Shaping a minibinder to a hydrophobic site on an Mrr domain protein

A largely nonpolar protein surface poses a particular chemical problem: it offers few charges or hydrogen bonds to fix a partner in place, so a binder must recognize it mainly by shape while accommodating the polar groups at its rim. The site considered here lies on a restriction endonuclease type IV Mrr domain-containing protein from Actinophytocola sp., and the binder is a helical miniprotein of 69 residues. All structures and binding outcomes below come from computational prediction, and none has been measured in an assay.

The target sequence, which may represent one domain of the protein, is: MVNSRYLTNAVEDHVRDVLSDKYETVFTRQVLRLQPGGYHEFDAVSDNRRIVASIKTASGGRHPTGNVLNCIAELYFLSLVRASKRILVLTSAELQQLFARTMDGKVAHGIETVHIPLPTEVASRVAAVQLAASDEIQPVLDAAELRAVGGH

The starting binder is: TIDEIIEYLSQYLSPEQLAEARKELEKSGMSPEHLKIFLIYVKAMVDVVGPESETVIRPFNMLMSMHKN

The site centers on a target helix bearing L69, I72, A73, Y76 and F77, flanked by the segment from L34 to Y39 and by M103, K106 and V107. The binder meets it chiefly with its third and fourth helices. Each variant is made from, and compared with, the best design so far, called the reference. All changes are in the binder.

The variant F38W/L63E is predicted to bind more weakly than the starting design. In that design, binder F38 and L63 both rest against target Y76, and L63 also touches A73. The variant has no reliable pose. A bulkier ring and a carboxylate could each disturb this nonpolar patch, but their effects cannot be separated.

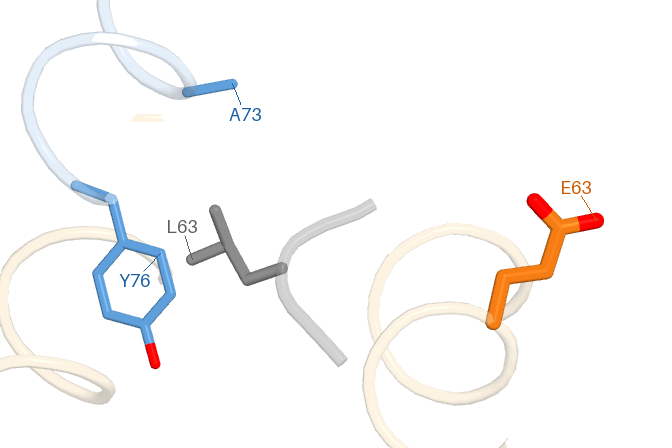
L63E, overlaid on the earlier design's pose near target A73 and Y76, with the old side chain gray, the new one orange and target residues blue. Each close-up shows one of several predicted models, with close polar atoms joined by dashes; only those that persist from model to model count as bonds in the text.

H34Y is predicted to be neutral. The histidine, in the third helix, lies against target Q35 and P36. Tyrosine keeps these contacts, hydrogen bonds to Q35 and reaches L80, while binder H67 loses touch with target P36. The added contacts bring no clear advantage, and the reference stands.

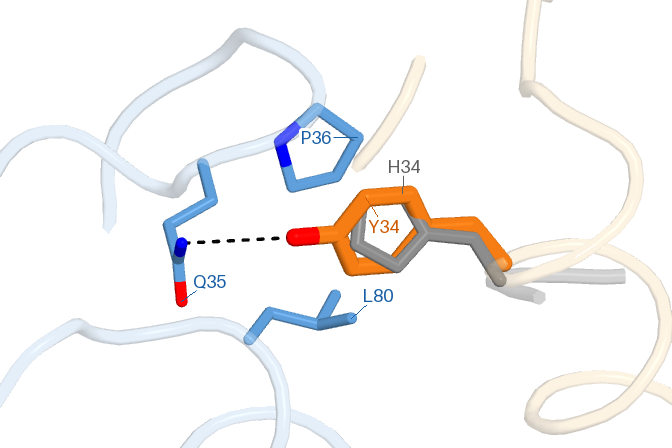
H34Y beside target Q35, P36 and L80.

With M66P, predicted affinity rises. Near the end of the fourth helix, methionine contacts target L34, H40 and F77. Proline gives up H40, keeps the other two and forms a backbone-to-backbone hydrogen bond with target Y39. Nearby, binder H67 trades its contact with target P36 for a hydrogen bond to the G37 backbone, amid smaller shifts elsewhere. Proline has no amide hydrogen, so it must accept its bond through the carbonyl, and its ring may hold the chain in a suitable shape. This variant becomes the reference.

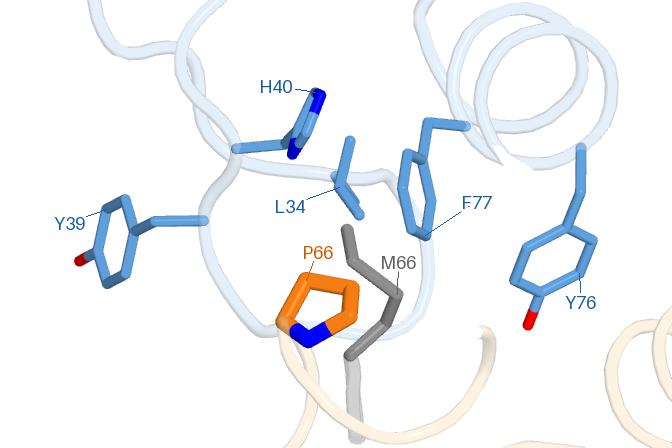
M66P with target L34, Y39, H40, Y76 and F77.

H34Y/T55K is favored by the calculation. Tyrosine again hydrogen bonds to target Q35 and adds L80 to the histidine's contacts, and binder V48 regains a contact with target T65. Position 55, in the fourth helix, makes no lasting contact as either threonine or lysine. Since H34Y alone was neutral earlier, the gain could reflect the lysine, the presence of P66, or a combination. Both changes are carried forward.

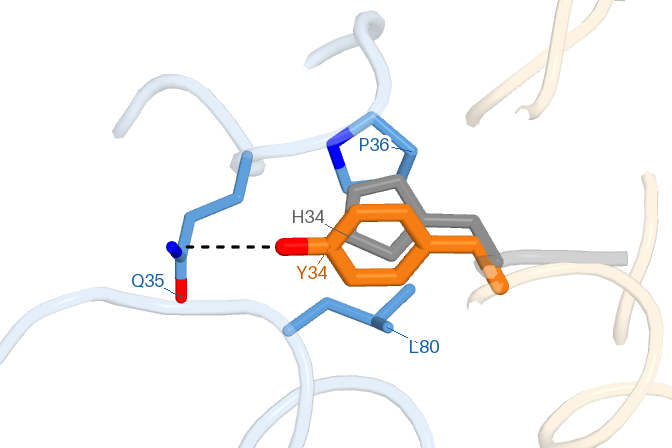
H34Y among target Q35, P36 and L80.

E54D leaves predicted affinity essentially unchanged. Neither acid engages the target steadily from this position in the fourth helix, and the loss of contact between binder V48 and target V68 has little apparent cost. The change is not retained.

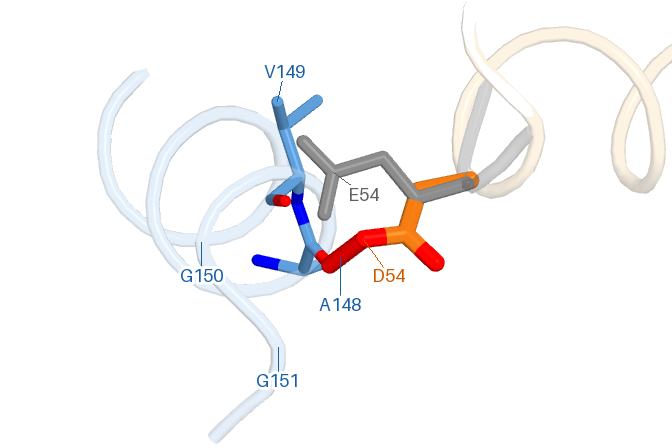
E54D, with the old binder overlaid on the new pose, near target A148, V149, G150 and G151.

For Y41L/P66M, predicted affinity falls sharply. Binder Y41, in the third helix, spans target I72, L75, Y76 and V107, while P66 sits against L34 and F77. The variant cannot be placed with confidence. Restoring methionine undoes an earlier gain, yet the starting design held its pose with that residue, which suggests that leucine also fails to replace the broad aromatic ring.

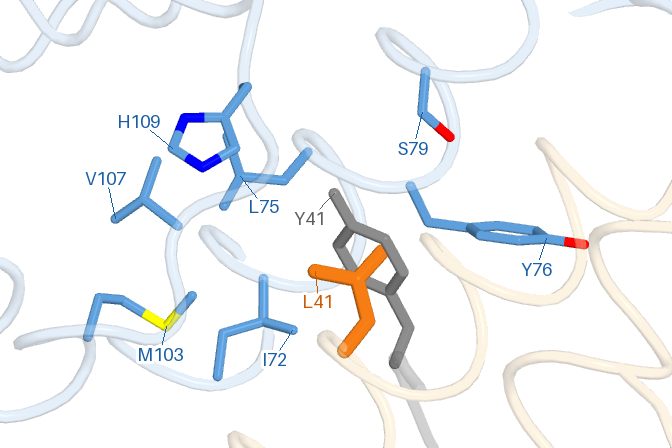
Y41L with target I72, L75, Y76, S79, M103, V107 and H109.

D47H/L63I is expected to reduce affinity. Aspartate in the third helix forms a salt bridge with target K106, which histidine only grazes. Isoleucine preserves the leucine's contacts with target A73 and Y76, although binder M45 loses A73. Either the missing charge pair or the introduction of a beta-branched residue into the fourth helix could be responsible.

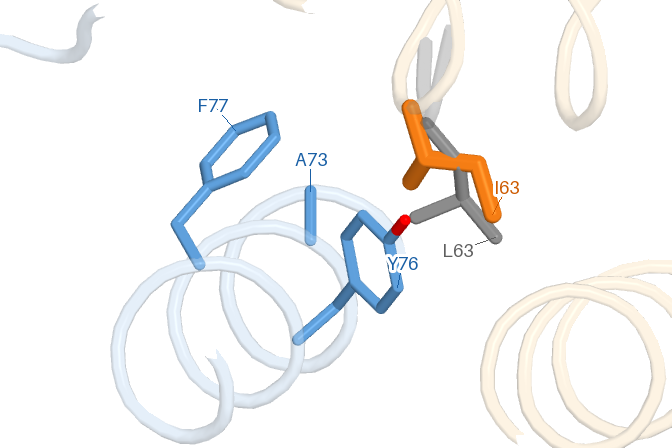
L63I beside target A73, Y76 and F77.

Y34D is disfavored by the calculation. Aspartate loses the tyrosine's contacts with target Q35 and L80 and scarcely reaches P36. Binder H67 also loses its bond to the target G37 backbone, and binder V48 its contact with target V68. A short, charged side chain appears to be a poor substitute for a ring, whether histidine or tyrosine, against this proline-containing loop.

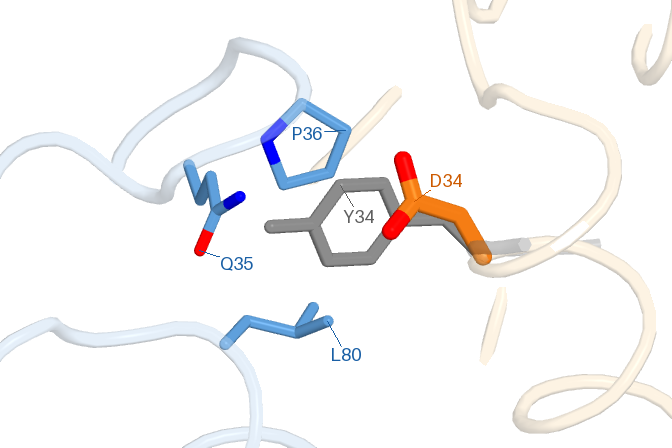
Y34D near target Q35, P36 and L80.

The calculation strongly disfavors Y41R/D47S. The changes remove both the ring lying across target I72, L75, Y76 and V107 and the acid paired with target K106, and no dependable pose emerges. Placing a positive charge among nonpolar side chains is plausibly costly, although serine may share the blame.

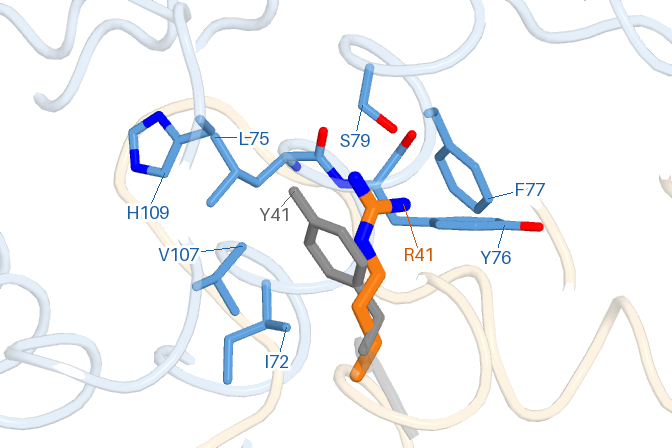
Y41R, overlaid on the earlier design's pose, with target I72, L75, Y76, F77, S79, V107 and H109.

I40E has little effect on predicted affinity. Glutamate contacts target V107 from the third helix just as isoleucine does, and binder D47 adds packing against target K106. The position probably lies at the rim, where the side chain's methylenes can touch the target while its charge stays in water. The reference keeps isoleucine.

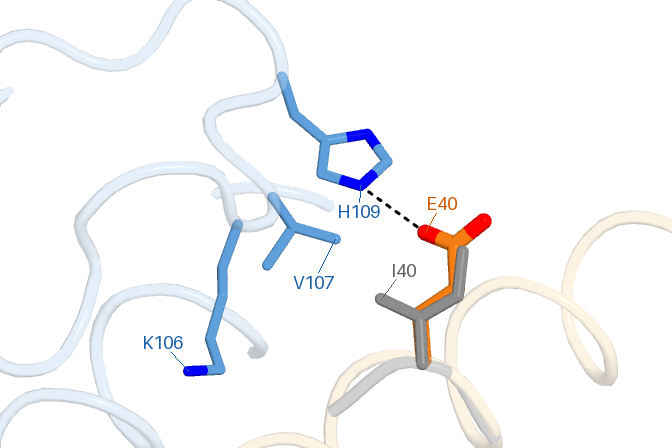
I40E with target K106, V107 and H109.

S28A/H67N is predicted to be deleterious. Position 28, in the second helix, only brushes target P36 before and after. At the end of the fourth helix, histidine hydrogen bonds to target Y76 and the G37 backbone, whereas asparagine merely skims Y39. Binder P66 loses target L34 and binder M45 loses target A73, though binder R58 gains target L69. The lost hydrogen bonds are the likelier cause, but H67N is not tested alone.

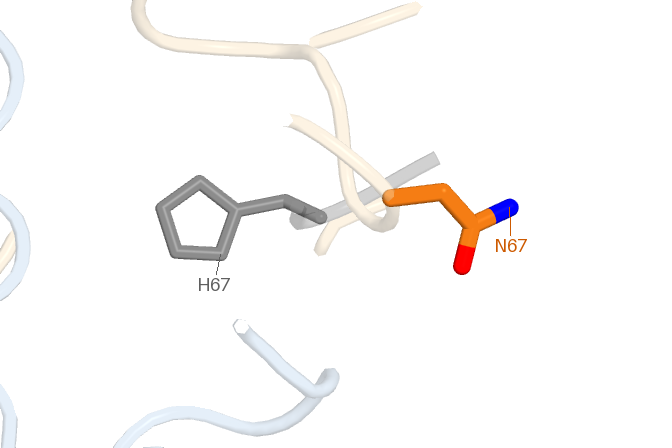
H67N, with the old binder overlaid on the new pose and no target residue close enough to be drawn.

V48A/L63Q is predicted to bind far more weakly. In the reference, binder V48 covers target T65, V68 and L69 from the third helix, and binder L63 covers target A73 and Y76. The variant's placement is uncertain. Shrinking one nonpolar side chain and making another polar presumably weakens two parts of the interface at once.

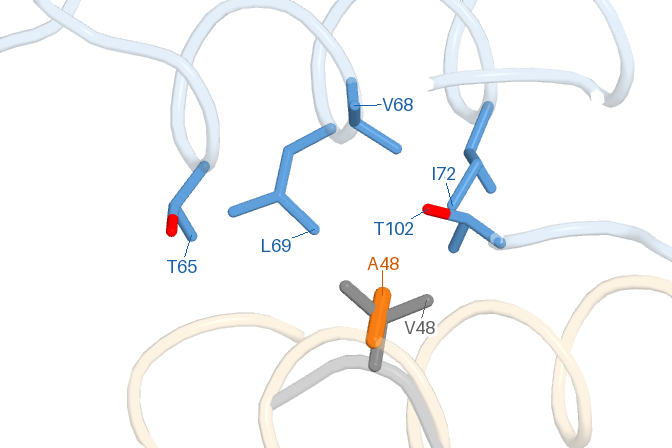
V48A with target T65, V68, L69, I72 and T102.

The calculation is indifferent to E24L/Y41F. Position 24, in the second helix, has no persistent target contact with either residue. Phenylalanine reproduces the tyrosine's contacts with target I72, L75, Y76 and V107, suggesting that the ring matters more than the hydroxyl. Binder R58 gains target L69, while binder V48 loses target T65. Neither change is kept.

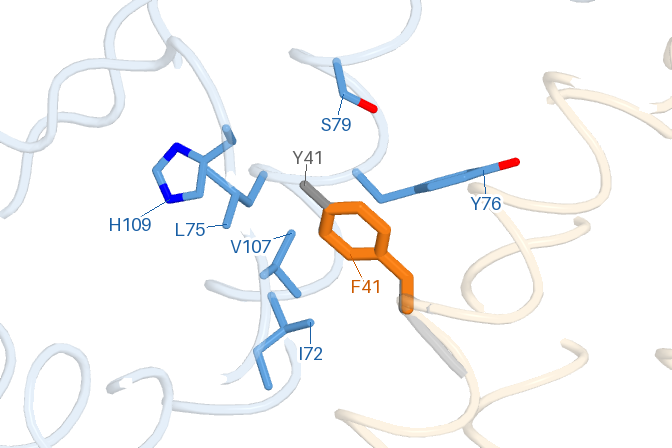
Y41F with target I72, L75, Y76, S79, V107 and H109.

Y41F/A44I is expected to enhance affinity. Phenylalanine holds target I72, L75 and Y76 but releases V107. One turn along the helix, where alanine makes only glancing contacts, isoleucine packs against target I72, M103 and K106. Binder P66 and H67 gain packing with target G38 and G37, respectively, while the D47 salt bridge disappears, as does the packing of binder Y34 and M45 with target Q35 and A73. Because Y41F was neutral alongside E24L, filling the space at position 44 is the more probable source of the gain, though A44I is not isolated. The reference takes both changes.

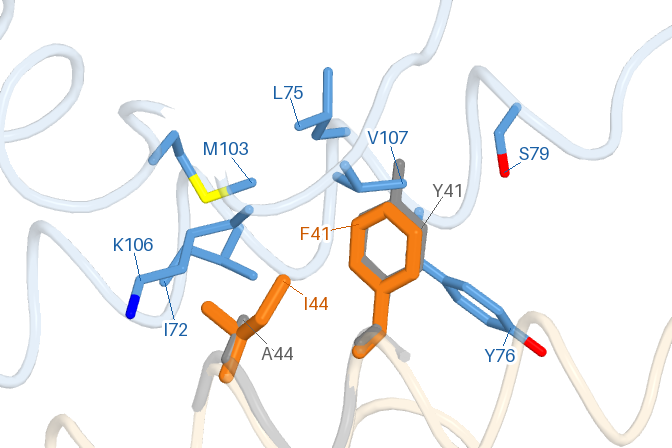
Y41F and A44I with target I72, L75, Y76, S79, M103, K106 and V107.

R58M/S65P brings a large fall in predicted affinity. In the fourth helix, arginine lies against target L69, which methionine hardly reaches. Serine brushes target F77, and proline makes only faint contact with L34, G37 and F77. Meanwhile, binder P66 loses its packing with target L34, G38 and F77. Consecutive prolines may distort the end of the helix, although R58M could also contribute.

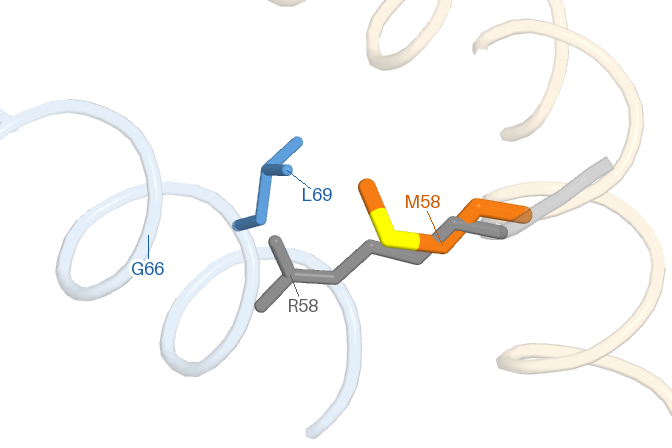
R58M near target G66 and L69.

With R58Y, the binder is predicted to bind more weakly. Tyrosine contacts target L69 as arginine does. Binder P66 loses target G38, but the D47 salt bridge and the H67 bond to the target G37 backbone return, so the contacts do not readily explain the decline. Arginine is retained.

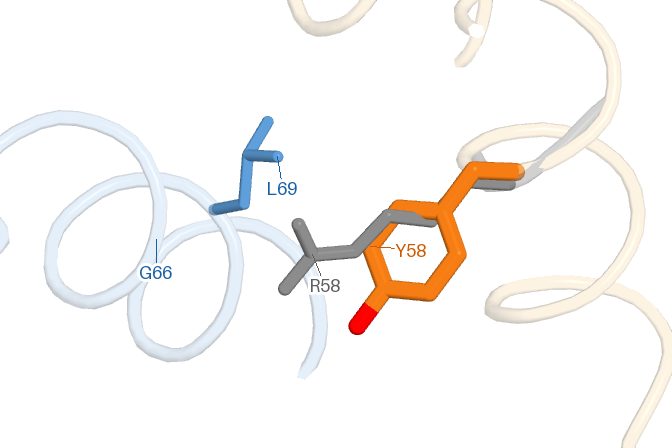
R58Y beside target G66 and L69.

M45W is predicted to be strongly deleterious. From the third helix, methionine fits against target L69 and I72, whereas tryptophan keeps L69 and exchanges I72 for A73. Binder M62 loses target L69 and N70, and binder I40 loses target V107. The D47 salt bridge and the H67 hydrogen bonds reappear without compensating. The rigid indole is probably too bulky for a space that flexible methionine shares with its neighbors, and the change is discarded.

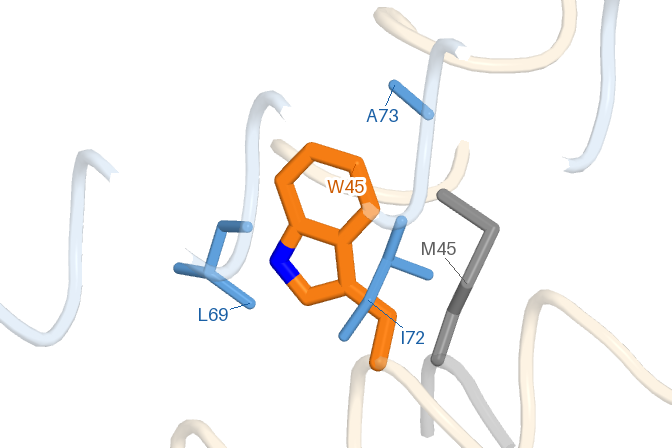
M45W with target L69, I72 and A73.

The best design overall is therefore H34Y/Y41F/A44I/T55K/M66P, which has a confidently modelled interface and is predicted to bind much more tightly than the starting design.

Its sequence is: TIDEIIEYLSQYLSPEQLAEARKELEKSGMSPEYLKIFLIFVKIMVDVVGPESEKVIRPFNMLMSPHKN

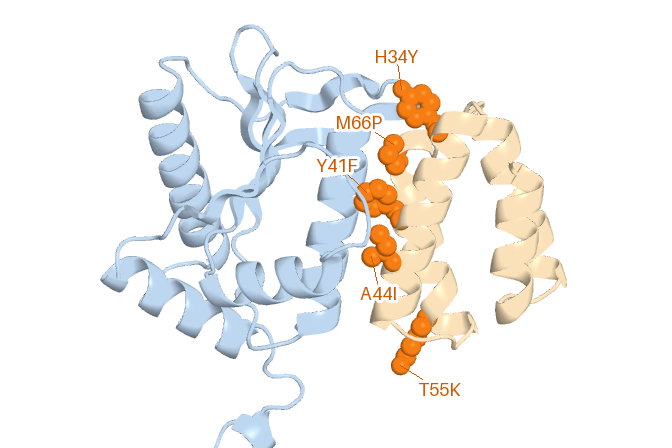
The final complex, with the target pale blue, the binder pale orange and the side chains that differ from the start as orange spheres.

The predictions favor a binder that covers the target helix with closely fitted nonpolar side chains: an aromatic ring at position 41 over target I72, L75 and Y76, isoleucine at 44 toward target M103, methionine at 45 and valine at 48 beside target L69, and leucine at 63 against target A73 and Y76. The support for positions 41, 44, 48 and 63 comes from paired changes and is correspondingly less certain. Binder I37, F38, V49 and M62 complete this surface. At its edges, the calculation favors a ring at 34 against target P36, arginine at 58, proline at 66 with its backbone bonded to target Y39, and probably histidine at 67. Binder positions 24, 40 and 54 appear tolerant, and the salt bridge to target K106 seems dispensable when the neighboring packing is good. The predictions argue against tryptophan at 45, aspartate at 34 and tyrosine at 58, and more tentatively against charged, polar or undersized residues in the nonpolar center and a second proline at 65.